Researcher: This site on a Bifidobacterium FeoA family protein mixes arginines and aspartates with small hydrophobic patches. How does a nanobody satisfy the charges while covering the nonpolar spots?

The target sequence is: MTLRDCPRGVRVVVDDVDLDDRHRFRLREIGLARGVELRVIQRGVFGGRVIAFGDERIALDGGTARAVHVRLARDEAKRNDENGDRNEC

The starting nanobody is: QVQLQESGGGLVQAGGSLRLSCAASAAISSFMIVGWYRQAPGKERAAAAAATSDGRTNAADSVKGRFTISRDNAKNTVYLQMNSLKPEDTAVYYCAAFLRGPDLKEYWGQGTQVTVSS

Here is the predicted structure of the unmutated complex.
Amino acid sequence: MTLRDCPRGVRVVVDDVDLDDRHRFRLREIGLARGVELRVIQRGVFGGRVIAFGDERIALDGGTARAVHVRLARDEAKRNDENGDRNEC
Amino acid sequence: QVQLQESGGGLVQAGGSLRLSCAASAAISSFMIVGWYRQAPGKERAAAAAATSDGRTNAADSVKGRFTISRDNAKNTVYLQMNSLKPEDTAVYYCAAFLRGPDLKEYWGQGTQVTVSS
Repeated sequence: MTLRDCPRGVRVVVDDVDLDDRHRFRLREIGLARGVELRVIQRGVFGGRVIAFGDERIALDGGTARAVHVRLARDEAKRNDENGDRNEC
Repeated sequence: QVQLQESGGGLVQAGGSLRLSCAASAAISSFMIVGWYRQAPGKERAAAAAATSDGRTNAADSVKGRFTISRDNAKNTVYLQMNSLKPEDTAVYYCAAFLRGPDLKEYWGQGTQVTVSS
């Protein structure tokens, strides 16, 4: 799912940023990169999103929101290979 | 039109457990995400737990380890198992379902009151 699809307040992790290298670098500079946990805190009427991660709150336009892919964050990263690695997209 | 109906709320003592149910009028596997939200007095509605159609689940940090979302696709029912309940868990609990589209479609239940006495 993308940030455009993400319900408010759900804990999600960035899985991929499907943007050109320049835009991806700019997002990485503000801390938005693969593996970062975030929540959507506001949904804009034109598809924009306000997200929270760490101490940061940033607004993303609708184009960026459709390009940032996310998945539900794991509650506990107990890395036991035999017990279920069912957290893939 | 999708209908969601919560049940299982009530009064429970601190340290107790409660299981909420949410019956859906459509197949719960068709939703991108199903979840439970709660609204405590004087607070905004907040996510408590969520599940994706592929079976991944999580809970809010404030309830992680105590609350578990689950579902029964055959019964079109979503559950919230709440253990080790605290007075601060007192809220109206809402079932929610989210369908992917041009804009995210949101479906909400009417809410069920959970009251945790000390």

Modeller: All the structures and binding effects here come from computation, not measurement. Numbering runs sequentially along each chain, with no antibody scheme. Mutations are always in the nanobody, and the starting design is the current lead.

Researcher: What about serine in place of Ala50 and tyrosine in place of Asn58 in CDR2, with asparagine in place of Leu104 in CDR3?

Modeller: They are predicted to impair binding severely, leaving no reliable pose. Ala50 rests against target Val10 and Leu72, and Leu104 against target Asp5, Pro7 and Arg43, so polar replacements may suit them poorly. Tyrosine may also disrupt Asn58's hydrogen bonds to the target backbone at Arg11 and Ala73.

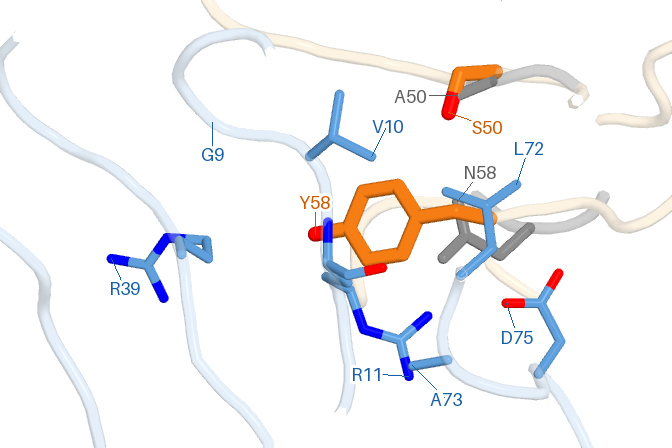
Tyr58 and Ser50 overlaid on the earlier pose near target Val10, Arg11 and Leu72, with old side chains gray, new ones orange and target residues blue. These views use one predicted model apiece and draw its polar contacts as dashes; the text counts only contacts that most of the models share.

Researcher: And arginine in place of Thr52, methionine in place of Phe98 and proline in place of Asp103?

Modeller: Predicted binding is much impaired, and the placement is uncertain. Thr52 normally touches target Leu72, Phe98 covers target Pro7, and Asp103 pairs with target Arg4. Proline cannot form that salt bridge, though any of these mutations could matter.

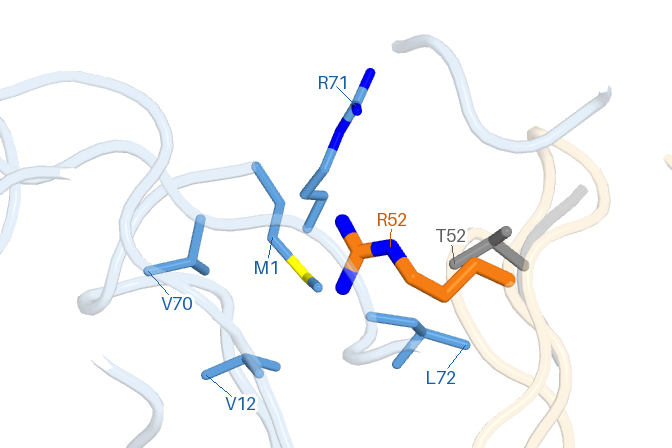
Arg52 overlaid on the earlier pose near target Arg71 and Leu72.

Researcher: Take lysine in place of Thr52, aspartate in place of Asn58 and glutamate in place of Asp103.

Modeller: This design is also predicted to impair binding greatly, with no trustworthy pose. Aspartate lacks the amide that lets Asn58 donate hydrogen bonds, and lysine may fit badly against target Leu72.

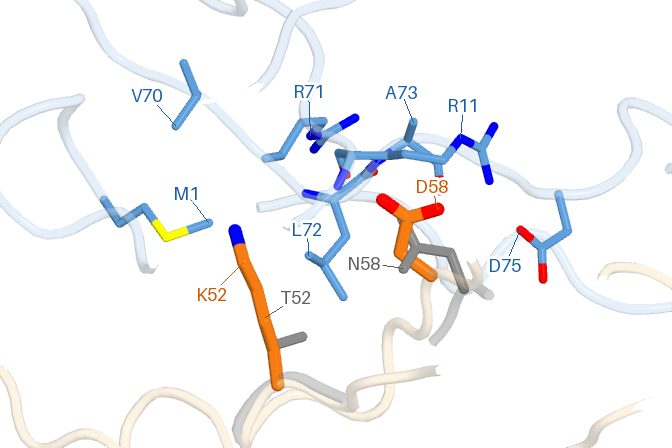
Asp58 and Lys52 overlaid on the earlier pose near target Arg11, Leu72 and Ala73.

Researcher: How about serine in place of Arg56, arginine in place of Asn58 and glutamate in place of Arg100?

Modeller: Expect sharply impaired binding, again without a settled pose. Serine removes a positive charge near target Arg71 and Arg74, but Arg58 adds one beside target Arg11. Glu100 would plausibly turn the salt bridge with target Asp5 into repulsion.

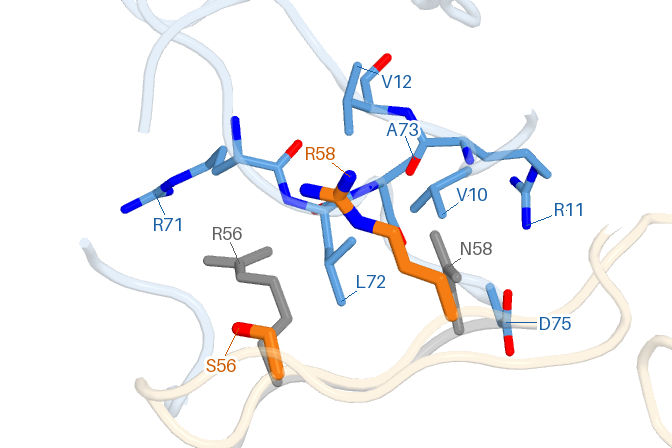
Arg58 and Ser56 overlaid on the earlier pose near target Arg11, Arg71 and Leu72.

Researcher: What of isoleucine in place of Met32 in CDR1, glutamine in place of Asn58 and aspartate in place of Ala59?

Modeller: The combination is predicted to improve binding and becomes the current lead. Gln58 keeps the hydrogen bonds to the target backbone and adds packing against target Arg11 and Leu72, perhaps through its extra length. Ile32 still touches target Met1 and Asp5. Asp59 loses a backbone bond to target Asp75 and puts a like charge near it, so not every mutation necessarily helps.

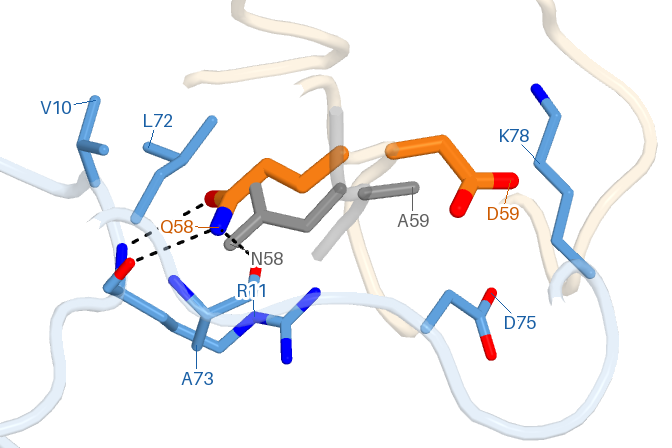
Gln58 and Asp59 near target Arg11, Leu72, Ala73 and Asp75.

Researcher: On that lead, consider valine in place of Ile33, tyrosine in place of Gly55 and asparagine in place of Leu104.

Modeller: A large impairment of binding is predicted. Val33 retains target Met1 and Pro7, and Tyr55 finds no lasting partner. Asn104 trades leucine's packing on target Asp5 and Pro7, and its backbone bond to target Arg43, for contact with target Arg4. The pose moves, suggesting that leucine helps seat CDR3.

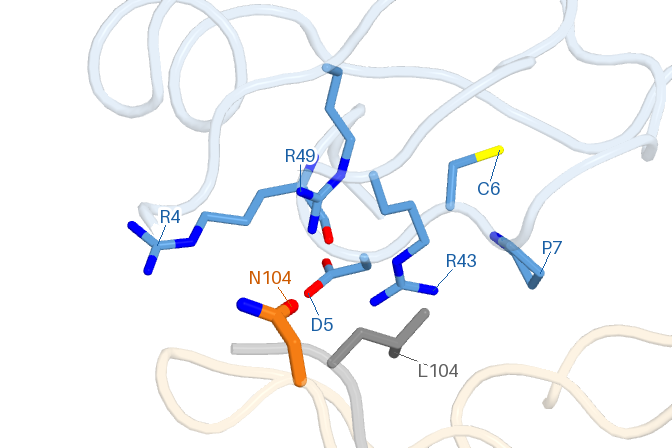
Asn104 near target Arg4, Asp5, Pro7 and Arg43.

Researcher: And asparagine in place of Asp59, with arginine in place of Leu104?

Modeller: Binding is predicted to be heavily impaired. Asn59 restores the backbone bond to target Asp75, but Arg104 leaves target Pro7 and brings positive charge near target Arg4 and Arg43. The nanobody shifts, and its Arg100 loses the salt bridge to target Asp5.

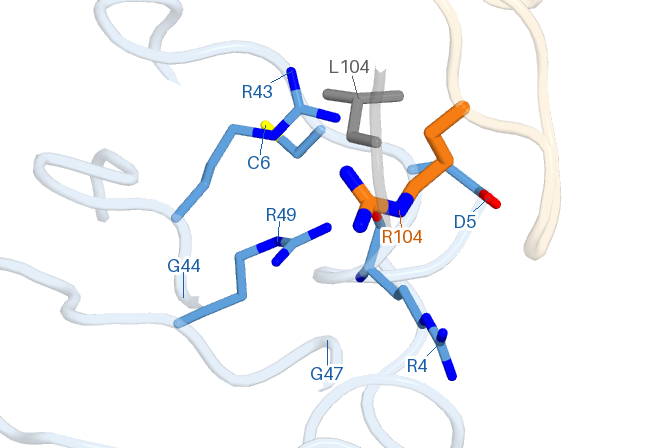
Arg104 near target Arg4, Arg43 and Arg49.

Researcher: What about lysine in place of Arg56 and glutamate in place of Pro102?

Modeller: This pair is predicted to improve binding, making it the current lead. Lys56 lies against target Arg74 instead of Arg71 and Leu72, possibly easing repulsion from Arg71. Glu102 keeps the backbone bond to target Arg4, and its charge may suit that basic neighbourhood. Neither can be credited alone.

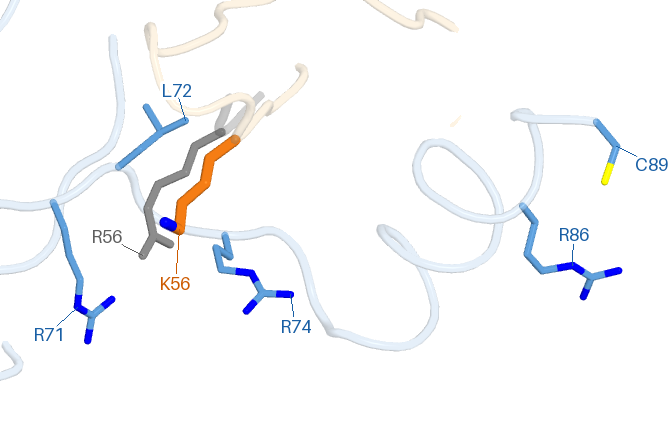
Lys56 near target Arg71, Leu72 and Arg74.

Researcher: Now take glycine in place of Asp103 and valine in place of Leu104.

Modeller: They are predicted to impair binding badly. In the current lead, Asp103 forms salt bridges with target Arg4, Arg43 and Arg49, whereas glycine only grazes Arg4. The shorter Val104 no longer reaches target Pro7, and the pose changes. Both losses probably loosen CDR3.

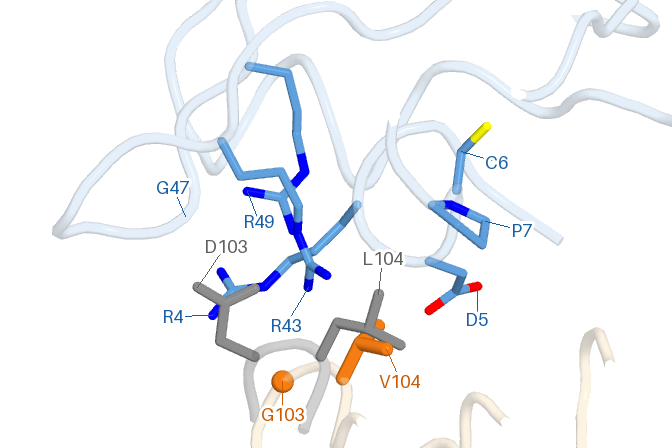
Val104 and Gly103 near target Arg4, Pro7, Arg43 and Arg49.

Researcher: How does proline in place of Ile32 fare, with lysine in place of Glu102 and tyrosine in place of Leu104?

Modeller: The prediction is greatly impaired binding, with no dependable pose. Proline may distort CDR1 where it meets target Met1 and Asp5. Lysine puts positive charge near target Arg4, and tyrosine may not fit leucine's niche.

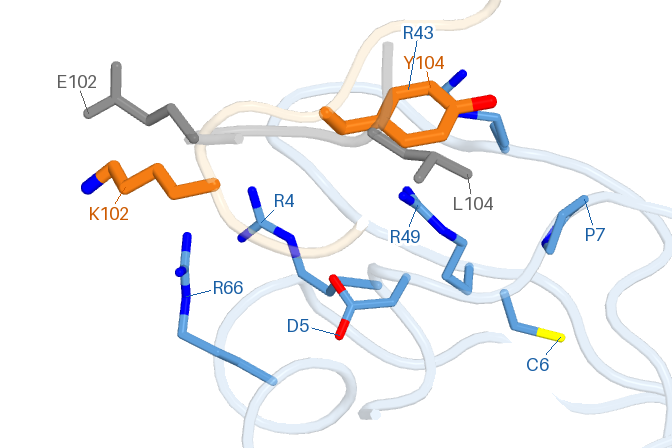
Tyr104 and Lys102 overlaid on the earlier pose near target Arg4, Pro7 and Arg43.

Researcher: And serine in place of Ile32, leucine in place of Phe98 and leucine in place of Glu106?

Modeller: These too are predicted to impair binding severely, and the complex is poorly defined. Leu106 cannot replace glutamate's salt bridge to target Arg43, while the smaller side chains at 32 and 98 may weaken packing around target Asp5 and Pro7.

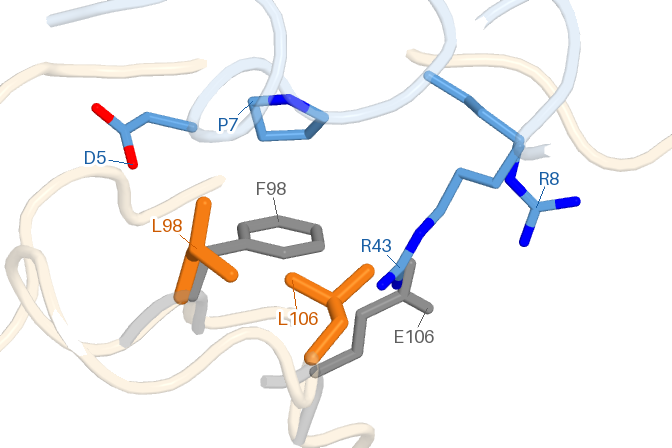
Leu106 and Leu98 overlaid on the earlier pose near target Pro7, Arg8 and Arg43.

Researcher: Suppose leucine in place of Phe98 comes with glycine in place of Asp59 and aspartate in place of Glu106.

Modeller: Predicted binding is again far poorer, without a clear pose. The shared loss of Phe98 hints that target Pro7 favors an aromatic face, as prolines often do. However, Asp106 may fall short of target Arg43, and Gly59 may loosen the backbone that binds target Arg11.

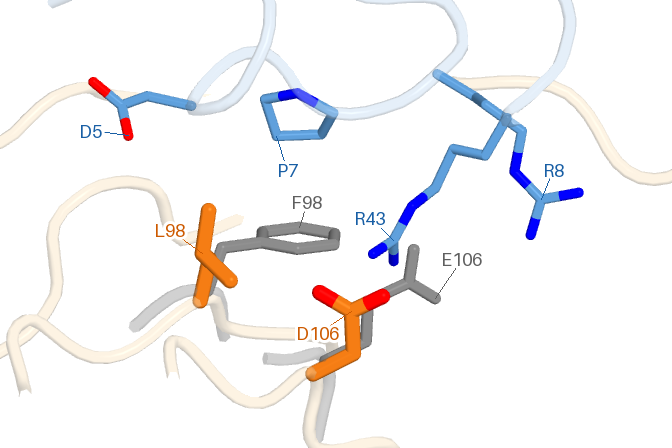
Leu98 and Asp106 overlaid on the earlier pose near target Pro7, Arg8 and Arg43.

Researcher: What about glutamate in place of Thr57 and leucine in place of Arg100?

Modeller: The mutations are predicted to impair binding substantially. Glu57 merely brushes the target from Leu72 to Asp75. Leu100 still touches target Asp5 but cannot pair with its charge, and nanobody Asp103 loses its bridges to target Arg43 and Arg49. The electrostatic losses are the likelier cause.

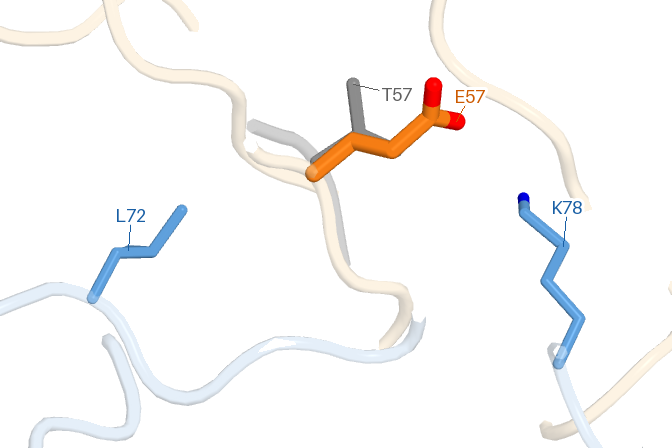
Glu57 near target Leu72 and Lys78.

Researcher: And phenylalanine in place of Ile33, with asparagine in place of Asp59?

Modeller: Binding is predicted to be essentially unchanged, so the current lead stays. Phe33 keeps target Met1 and Pro7 and also reaches Val10 and Leu72, while Asn59 removes the like charge near target Asp75. In possible compensation, nanobody Ile32 and Ala50 lose contact with target Met1 and Val10, respectively.

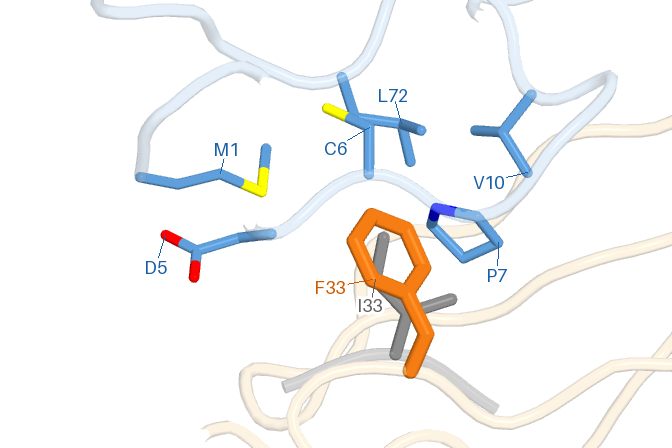
Phe33 near target Met1, Pro7, Val10 and Leu72.

Researcher: Consider glutamate in place of Asp59 and histidine in place of Leu104.

Modeller: A steep impairment of binding is predicted. Glu59 keeps the backbone bond to target Arg11. His104 hydrogen-bonds to target Asp5 but abandons Pro7, and the salt bridges from nanobody Arg100 to target Asp5 and nanobody Asp103 to target Arg43 disappear. The new polar contact seems a poor trade.

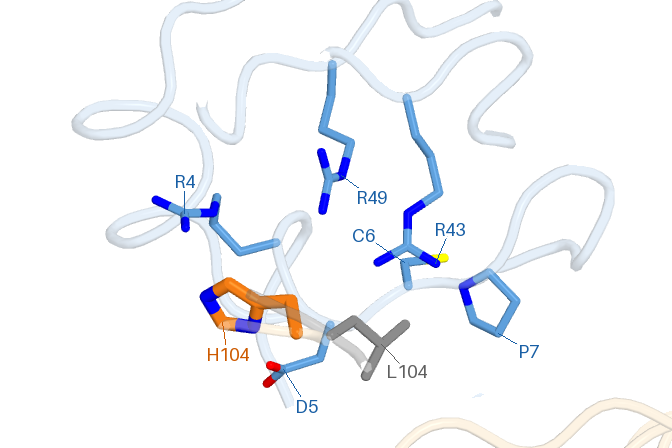
His104 near target Arg4, Asp5, Pro7 and Arg43.

Researcher: What about valine in place of Ile33, arginine in place of Leu99 and leucine in place of Lys105?

Modeller: This design is predicted to improve binding and becomes the current lead. Val33 keeps target Pro7, though both it and Ile32 lose target Met1. CDR3 positions 99 and 105 make no persistent target contact before or after, so the contacts do not explain the gain.

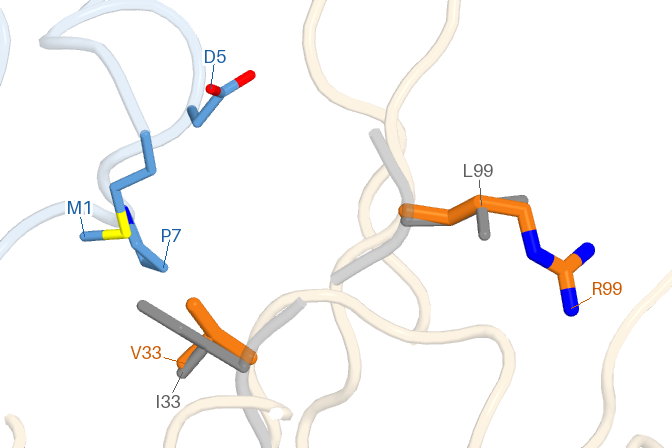
Val33 and Arg99 with target Met1, Asp5 and Pro7.

Researcher: Which design is best overall?

Modeller: That one, with a confidently modelled interface and far better predicted binding than the start. It carries Ile32, Val33, Lys56, Gln58, Asp59, Arg99, Glu102 and Leu105.

Its sequence is: QVQLQESGGGLVQAGGSLRLSCAASAAISSFIVVGWYRQAPGKERAAAAAATSDGKTQDADSVKGRFTISRDNAKNTVYLQMNSLKPEDTAVYYCAAFRRGEDLLEYWGQGTQVTVSS

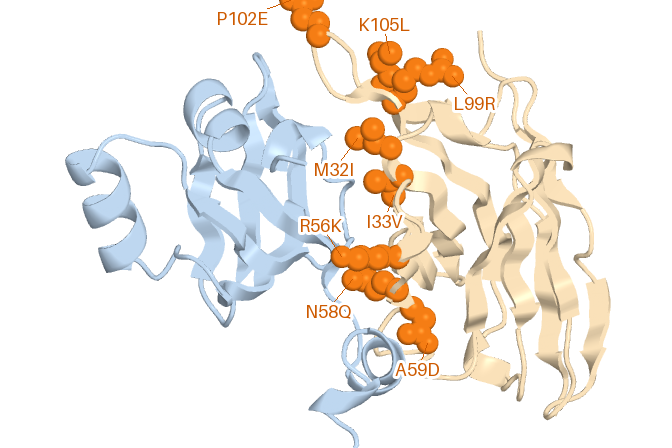
The final complex, with the target pale blue, the nanobody pale orange and side chains that differ from the start as orange spheres.

Researcher: So what does this target want from a binder?

Modeller: The predictions favor acidic side chains at 103 and 106 facing target Arg4, Arg8, Arg43 and Arg49, with Arg100 answering target Asp5. They favor nonpolar cover for target Pro7 from Val33, Phe98 and Leu104. In CDR2, they favor compact Ala50 and Thr52 against target Val10 and Leu72, and a neutral amide at 58 bonding to the target backbone.

They disfavor replacing Leu104 or Phe98, removing CDR3's salt bridges, and putting long positive side chains at 52 or 58. Since mutations always come in groups here, each single-position preference remains an inference.